Client: Which surface of translation initiation factor IF-3 from Pseudomonadota does this antibody Fv cover?

The target, possibly a single domain: MGDCNISTPDNKQNRKNQEIRVPRVRVIGSDGEMVGVLSRDEALAKAEEEGLDLVEIQPQADPPVCKIMDFGKFKFEQQKMANEAKKKTKQVE

The starting binder: VH: QVQLVQSGAEVKKPGASVKVSCKASGYTFTGLYISWVRQAPGQGLEWMGWIDPEDGQTNYAQKLQGRVTMTTDTSTSTAYMELRSLRSDDTAVYYCARLDFDIPFALDLWGRGTLVTVSS VL: DIQMTQSPSSVSASVGDRVTITCRASQGIDDELAWYQQKPGKAPKLLIYAASKLQSGVPSRFSGSGSGTDFTLTISSLQPEDFATYYCQQNLKSPVTFGGGTKVEIK

Co-folded model of the target and the binder:
């Protein structure tokens, strides 16, 4: 393998918005409610109405599960949790 | 081994609060929601709500809104459910269960339950 | 909210009998329905998801059918370990709701 510097972190699998290509998705609303199963276009429109993103959080589900959220904030929080976990593994054990 | 391990039984007086813990092991805790379901003696199952451990977002059953708080501690892979202002009709077994989107939308893994008894 | 109505509330049956349990949703839920088995003192156990798909490790005598509003769980030949209470659950929309349960008892 040896790829090195995979320096371009591919942002691990969370597709958003136009990157989501399936015709139907299950949607978790921005307030945590399960909205139901919507067409891709309906789900995108709903996210757009709120000024948010449609983010695919479970691509293997049938239909895939998406959540309406601020993607930039999501990625920031995901990185913060990874950093905190790294701190814990450095502590004595 | 994939499992959810819940805290032990509790006896409470009316007006008190209870906080039940649910420790996950054997899978990636932040990848799946945790639901809480309770069952009064001799009765059916009642959904209380769920939490997304990835970001802490919750959705609660309307009848419990204002009395229930669900949280997680991702560093210990533990979910918590706190129910406040307890009444005698809150006596129930409280279950945590995993919502697995991969086998869509079913609760595929359950804790053994925590009996909470509310009596004066 | 989507109400789930189960019938019958109980059934007395003998080993070897065919048992059919029904569940009705107050509005269409496509195939977003699961079935659970619960024995006394134990947590529920998932049997069927997506109305008809058998969870891993569940015996093939259990089957589910239906879509929309009307659903059925069938046990083709009842075994001693199948005496339990069975619940349906819709998982299309919040709040998640369960049926009232069907107790299968020894005749």

Consultant: Mainly strands and their connecting loops, including R26, the S30 to V37 stretch and K67. Target residues have no prefix; H: and L: mark the binder's heavy and light chains, each numbered sequentially. All structures and binding outcomes here are computed, not measured. Each round builds on the best design so far, the reference.

Client: Would L:L92->D be a step backward?

Consultant: Yes, predicted binding worsens. This CDR-L3 leucine lies against G36 and V37, and its backbone hydrogen-bonds to R26. The variant has no reliable pose, but a charge plausibly suits that nonpolar patch poorly.

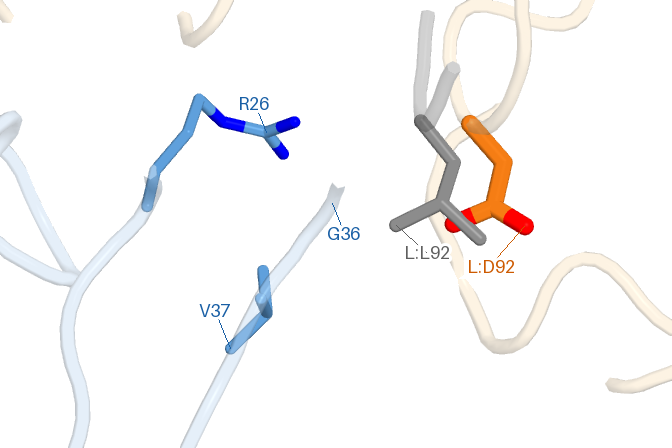
L:L92->D near R26, G36 and V37, overlaid on the reference pose, with the old side chain gray, the new orange and target residues blue. In every panel, a dashed line is a polar contact in that particular model; some don't hold up in repeat predictions, and the text doesn't count them.

Client: With H:F105->Y and L:S94->K, is binding stronger or weaker?

Consultant: Much weaker, by prediction, with no dependable pose. H:F105 in CDR-H3 rests on R26 and V65, while L:S94 hydrogen-bonds to the M34 backbone. Either the added hydroxyl or the long lysine might disturb that fit.

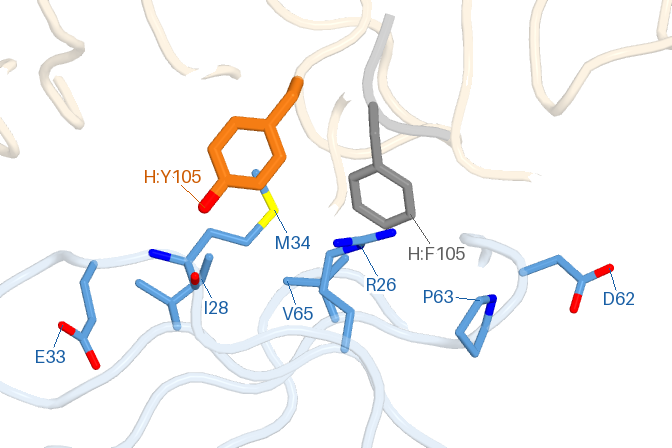
H:F105->Y near R26 and V65, overlaid on the reference pose.

Client: What happens with H:Q57->D?

Consultant: Binding probably deteriorates. This CDR-H2 glutamine hydrogen-bonds to K67 and the S30 backbone and contacts D31 and G32. The new pose is uncertain; aspartate may be repelled by D31.

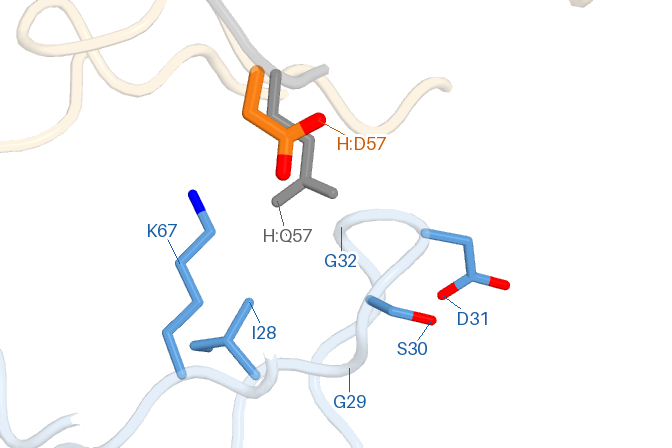
H:Q57->D near S30, D31 and K67, overlaid on the reference pose.

Client: Would L:L92->M set the binder back?

Consultant: Yes, modelled binding worsens, without a trustworthy pose. Methionine is also nonpolar, so leucine's branched shape may matter against G36 and V37.

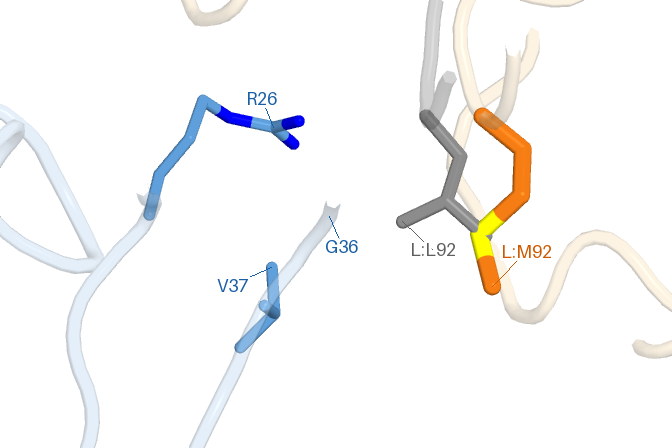
L:L92->M near G36 and V37, overlaid on the reference pose.

Client: Stronger or weaker with H:D55->H, H:F101->S and H:F105->E?

Consultant: Far weaker in the prediction, and no clear pose emerges. The substitutions remove a carboxylate paired with K67 and rings resting on I57 and Q58, and on R26 and V65. Any of these losses could contribute.

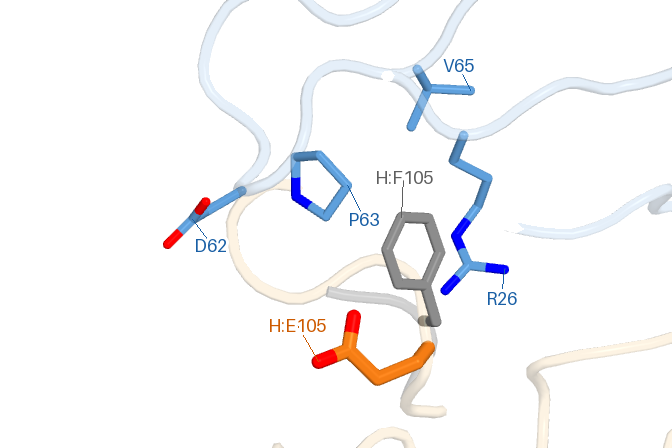
H:F105->E near R26 and V65, overlaid on the reference pose.

Client: What do H:Y33->L and L:S94->Y do?

Consultant: Binding probably declines. H:Y33 in CDR-H1 only grazes I28 and K67, whereas L:S94 sits close against E33 and M34. Tyrosine might crowd that spot, but the pose is unresolved and neither change is isolated.

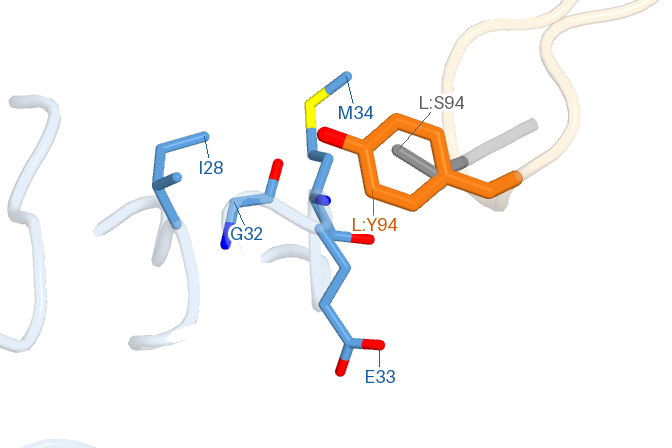
L:S94->Y near E33 and M34, overlaid on the reference pose.

Client: Would H:D102->G be a step backward?

Consultant: No, a predicted step forward, and it becomes the reference. The aspartate only brushes Q58, glycine makes no lasting contact, and H:E54 loses its hydrogen bond to Q78. Contacts don't explain the gain; CDR-H3 may benefit from flexibility or from shedding a charge.

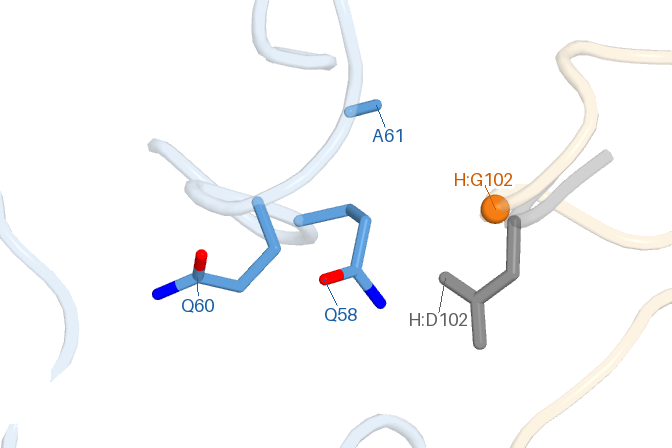
H:D102->G near Q58, Q60 and A61.

Client: Pick the word for H:Y27->K, H:L32->Y and H:G102->V: stronger or weaker?

Consultant: Weaker, by a wide computed margin. None of these positions steadily touches the target beforehand, and the variant has no convincing pose. Altered heavy-chain loop shapes are one possible cause.

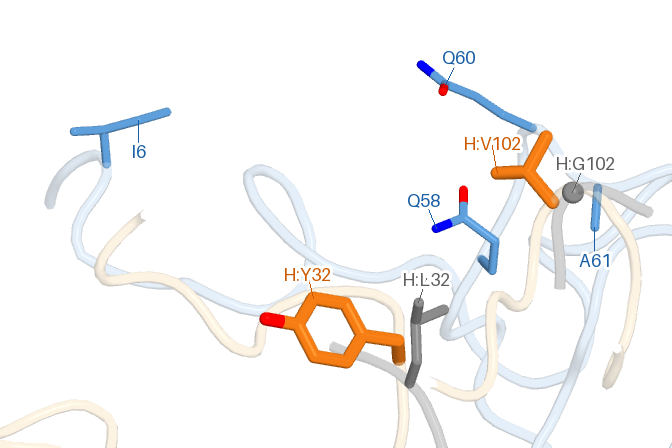
H:G102->V and H:L32->Y with I6, Q58, Q60 and A61.

Client: What happens when the binder carries H:D52->W, H:N59->S and L:S94->K?

Consultant: Binding probably falls sharply, and the pose is unsettled. Tryptophan cannot replace the H:D52 salt bridge to K67, serine shortens a side chain lying on G32 and E33, and lysine again puts bulk beside M34. Their effects are inseparable.

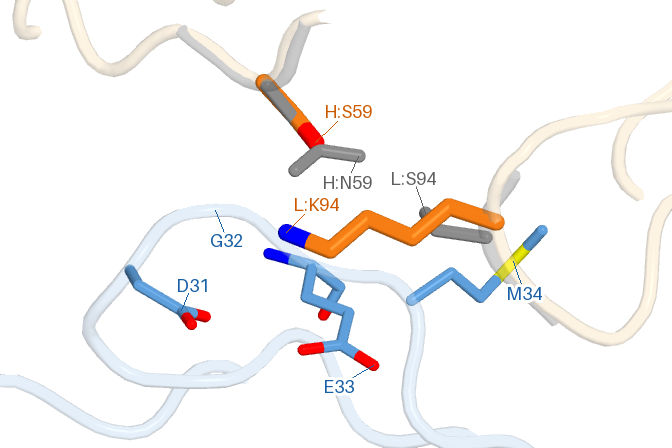
L:S94->K and H:N59->S near G32, E33 and M34, overlaid on the reference pose.

Client: Would H:Y33->M, H:D55->M and H:F101->L be a setback?

Consultant: Yes, predicted binding worsens. H:M55 trades the K67 salt bridge for contact with K73, F74 and E77. H:M33 grazes only I28, H:L101 meets I57 instead of Q58, and H:T30 and H:E54 reach M81. The new packing may not repay the lost charge pair.

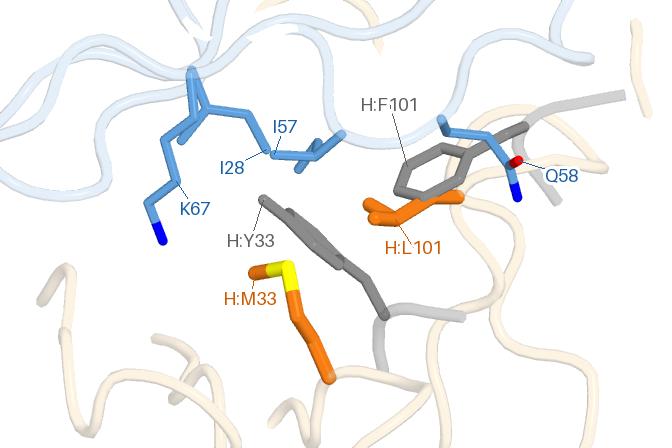
H:F101->L and H:Y33->M with I28, I57, Q58 and K67.

Client: Stronger or weaker with H:G31->Y, H:W50->Y and H:D55->E?

Consultant: Weaker, as modelled. H:Y50 keeps tryptophan's hydrogen bond to the G32 backbone and its M34 packing, and adds a bond to the M34 backbone. H:E55 still pairs with K67, and position H:31 still makes no steady contact. The contacts leave this decline unexplained.

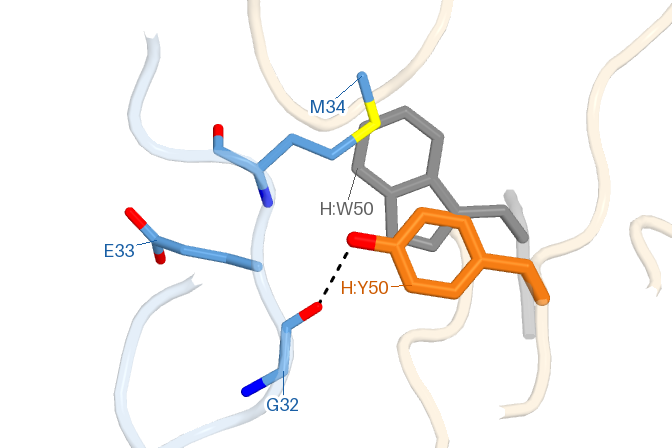
H:W50->Y with G32, E33 and M34.

Client: What does H:Y33->R do?

Consultant: Binding probably deteriorates badly, with no reliable pose. Although tyrosine only skims I28 and K67, arginine would bring positive charge beside a nonpolar side chain and a lysine, a likely mismatch.

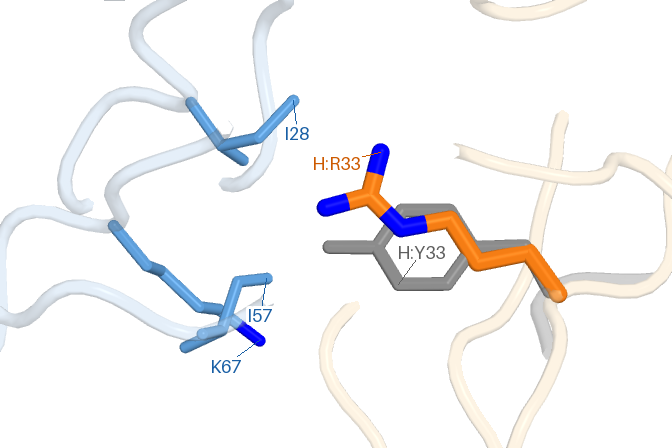
H:Y33->R near I28, I57 and K67, overlaid on the reference pose.

Client: Would H:E54->G with L:S94->T be a step backward?

Consultant: No, a computed step forward, and both carry over. Threonine preserves serine's contacts with E33 and M34, including the backbone hydrogen bonds. H:G54 skims M81 where glutamate skimmed F74 and Q78. The H:G31 backbone gains a bond to Q58, while H:F105 leaves I28 and L:L92 leaves V37. Either substitution could be responsible.

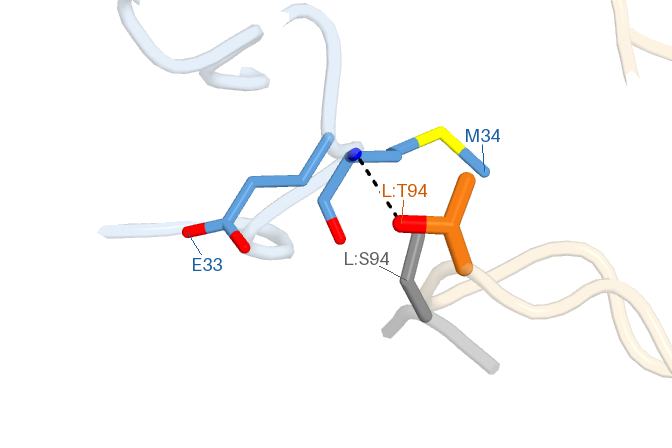
L:S94->T with E33 and M34.

Client: Stronger or weaker with H:F101->L alone?

Consultant: Stronger, by prediction, so the reference takes it. Leucine keeps Q58 but gives up V65. L:L92 regains V37, H:Q57 packs against D31, and H:G31 loses its Q58 bond. A smaller nonpolar group may seat better. Its earlier poor showing may reflect its companions or the different background.

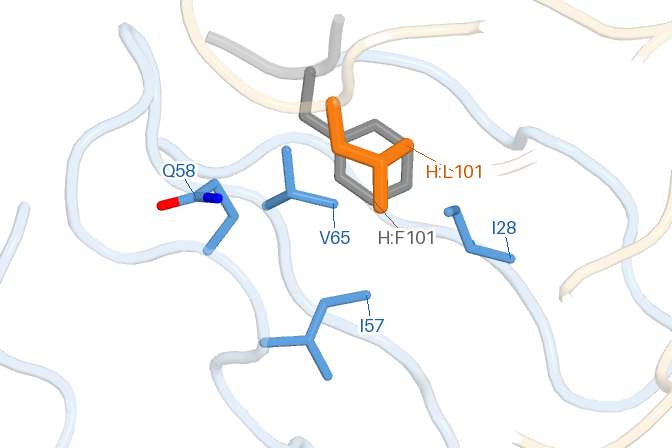
H:F101->L with I57, Q58 and V65.

Client: What happens with H:D55->E, H:T58->R and L:T94->A?

Consultant: Binding probably drops steeply, and the pose is indeterminate. Glutamate lengthens K67's partner, arginine adds bulk where threonine brushes D31 and G32, and alanine removes the hydroxyl beside the M34 backbone. No single cause can be assigned.

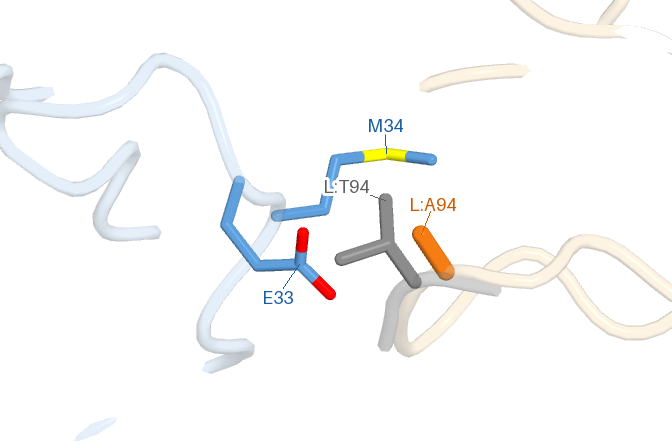
L:T94->A with E33 and M34.

Client: Would H:Q57->T, H:D100->E and L:V96->L be a step backward?

Consultant: No, predicted binding improves, and all three join the reference. H:T57 leaves the S30 to G32 loop but keeps its hydrogen bond to K67 and packs against it. H:E100 newly brushes Q58, and L:L96 grazes M34 as valine does. H:W50 gains I28 and L:K93 gains V35, while L:L92 loses V37 and L:T94 its E33 contact. The credit belongs to the group.

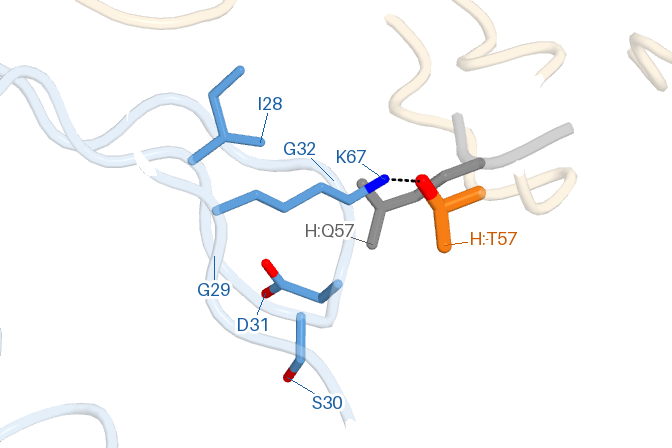
H:Q57->T with S30, D31, G32 and K67.

Client: Stronger or weaker with H:L101->Q and L:L92->I?

Consultant: Much weaker, in the model. Leucine packing on Q58 and G36 gives way to glancing contacts: glutamine around Q58, Q60 and A61, isoleucine around R26 and M34 to G36. Both sites seem to fit more loosely.

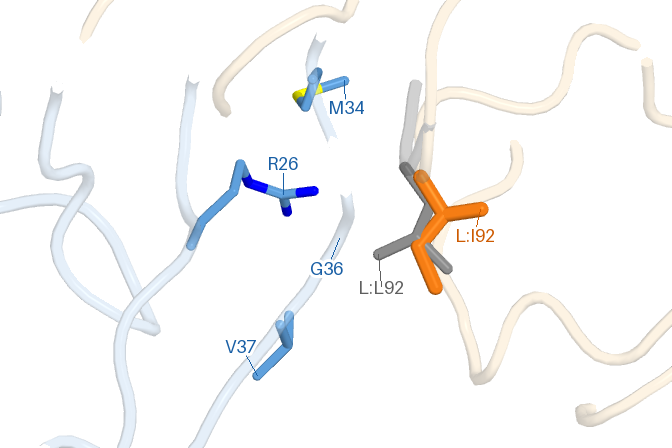
L:L92->I with R26, M34, G36 and V37.

Client: Which design comes out best?

Consultant: The one carrying H:E54->G, H:Q57->T, H:D100->E, H:F101->L, H:D102->G, L:S94->T and L:V96->L. It is predicted to bind far better than the start, with a confidently modelled interface.

Its sequences: VH: QVQLVQSGAEVKKPGASVKVSCKASGYTFTGLYISWVRQAPGQGLEWMGWIDPGDGTTNYAQKLQGRVTMTTDTSTSTAYMELRSLRSDDTAVYYCARLELGIPFALDLWGRGTLVTVSS VL: DIQMTQSPSSVSASVGDRVTITCRASQGIDDELAWYQQKPGKAPKLLIYAASKLQSGVPSRFSGSGSGTDFTLTISSLQPEDFATYYCQQNLKTPLTFGGGTKVEIK

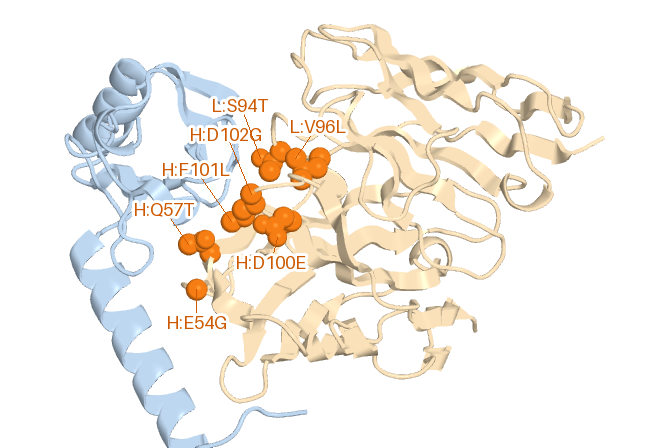
The final complex, with the target pale blue, the binder pale orange and side chains differing from the start as orange spheres.

Client: What does this target want from a binder?

Consultant: The predictions favor aspartates at H:52 and H:55 around K67, with hydrogen bonds from H:Y33 and H:T57. R26 pairs with L:E32 and the L:N91 backbone. Aromatic H:W50 and H:F105 cover M34 and reach I28 and V65 respectively, while a small hydroxyl side chain at L:94 suits the M34 backbone. Leucine is favored at H:101 against Q58 and at L:92 against G36, and glycine at H:102.

They argue against arginine at H:33, aspartate at H:57, and aspartate or methionine at L:92. Bulk at L:94 and loss of the acids beside K67 also look unfavorable, though that evidence comes only from combined substitutions.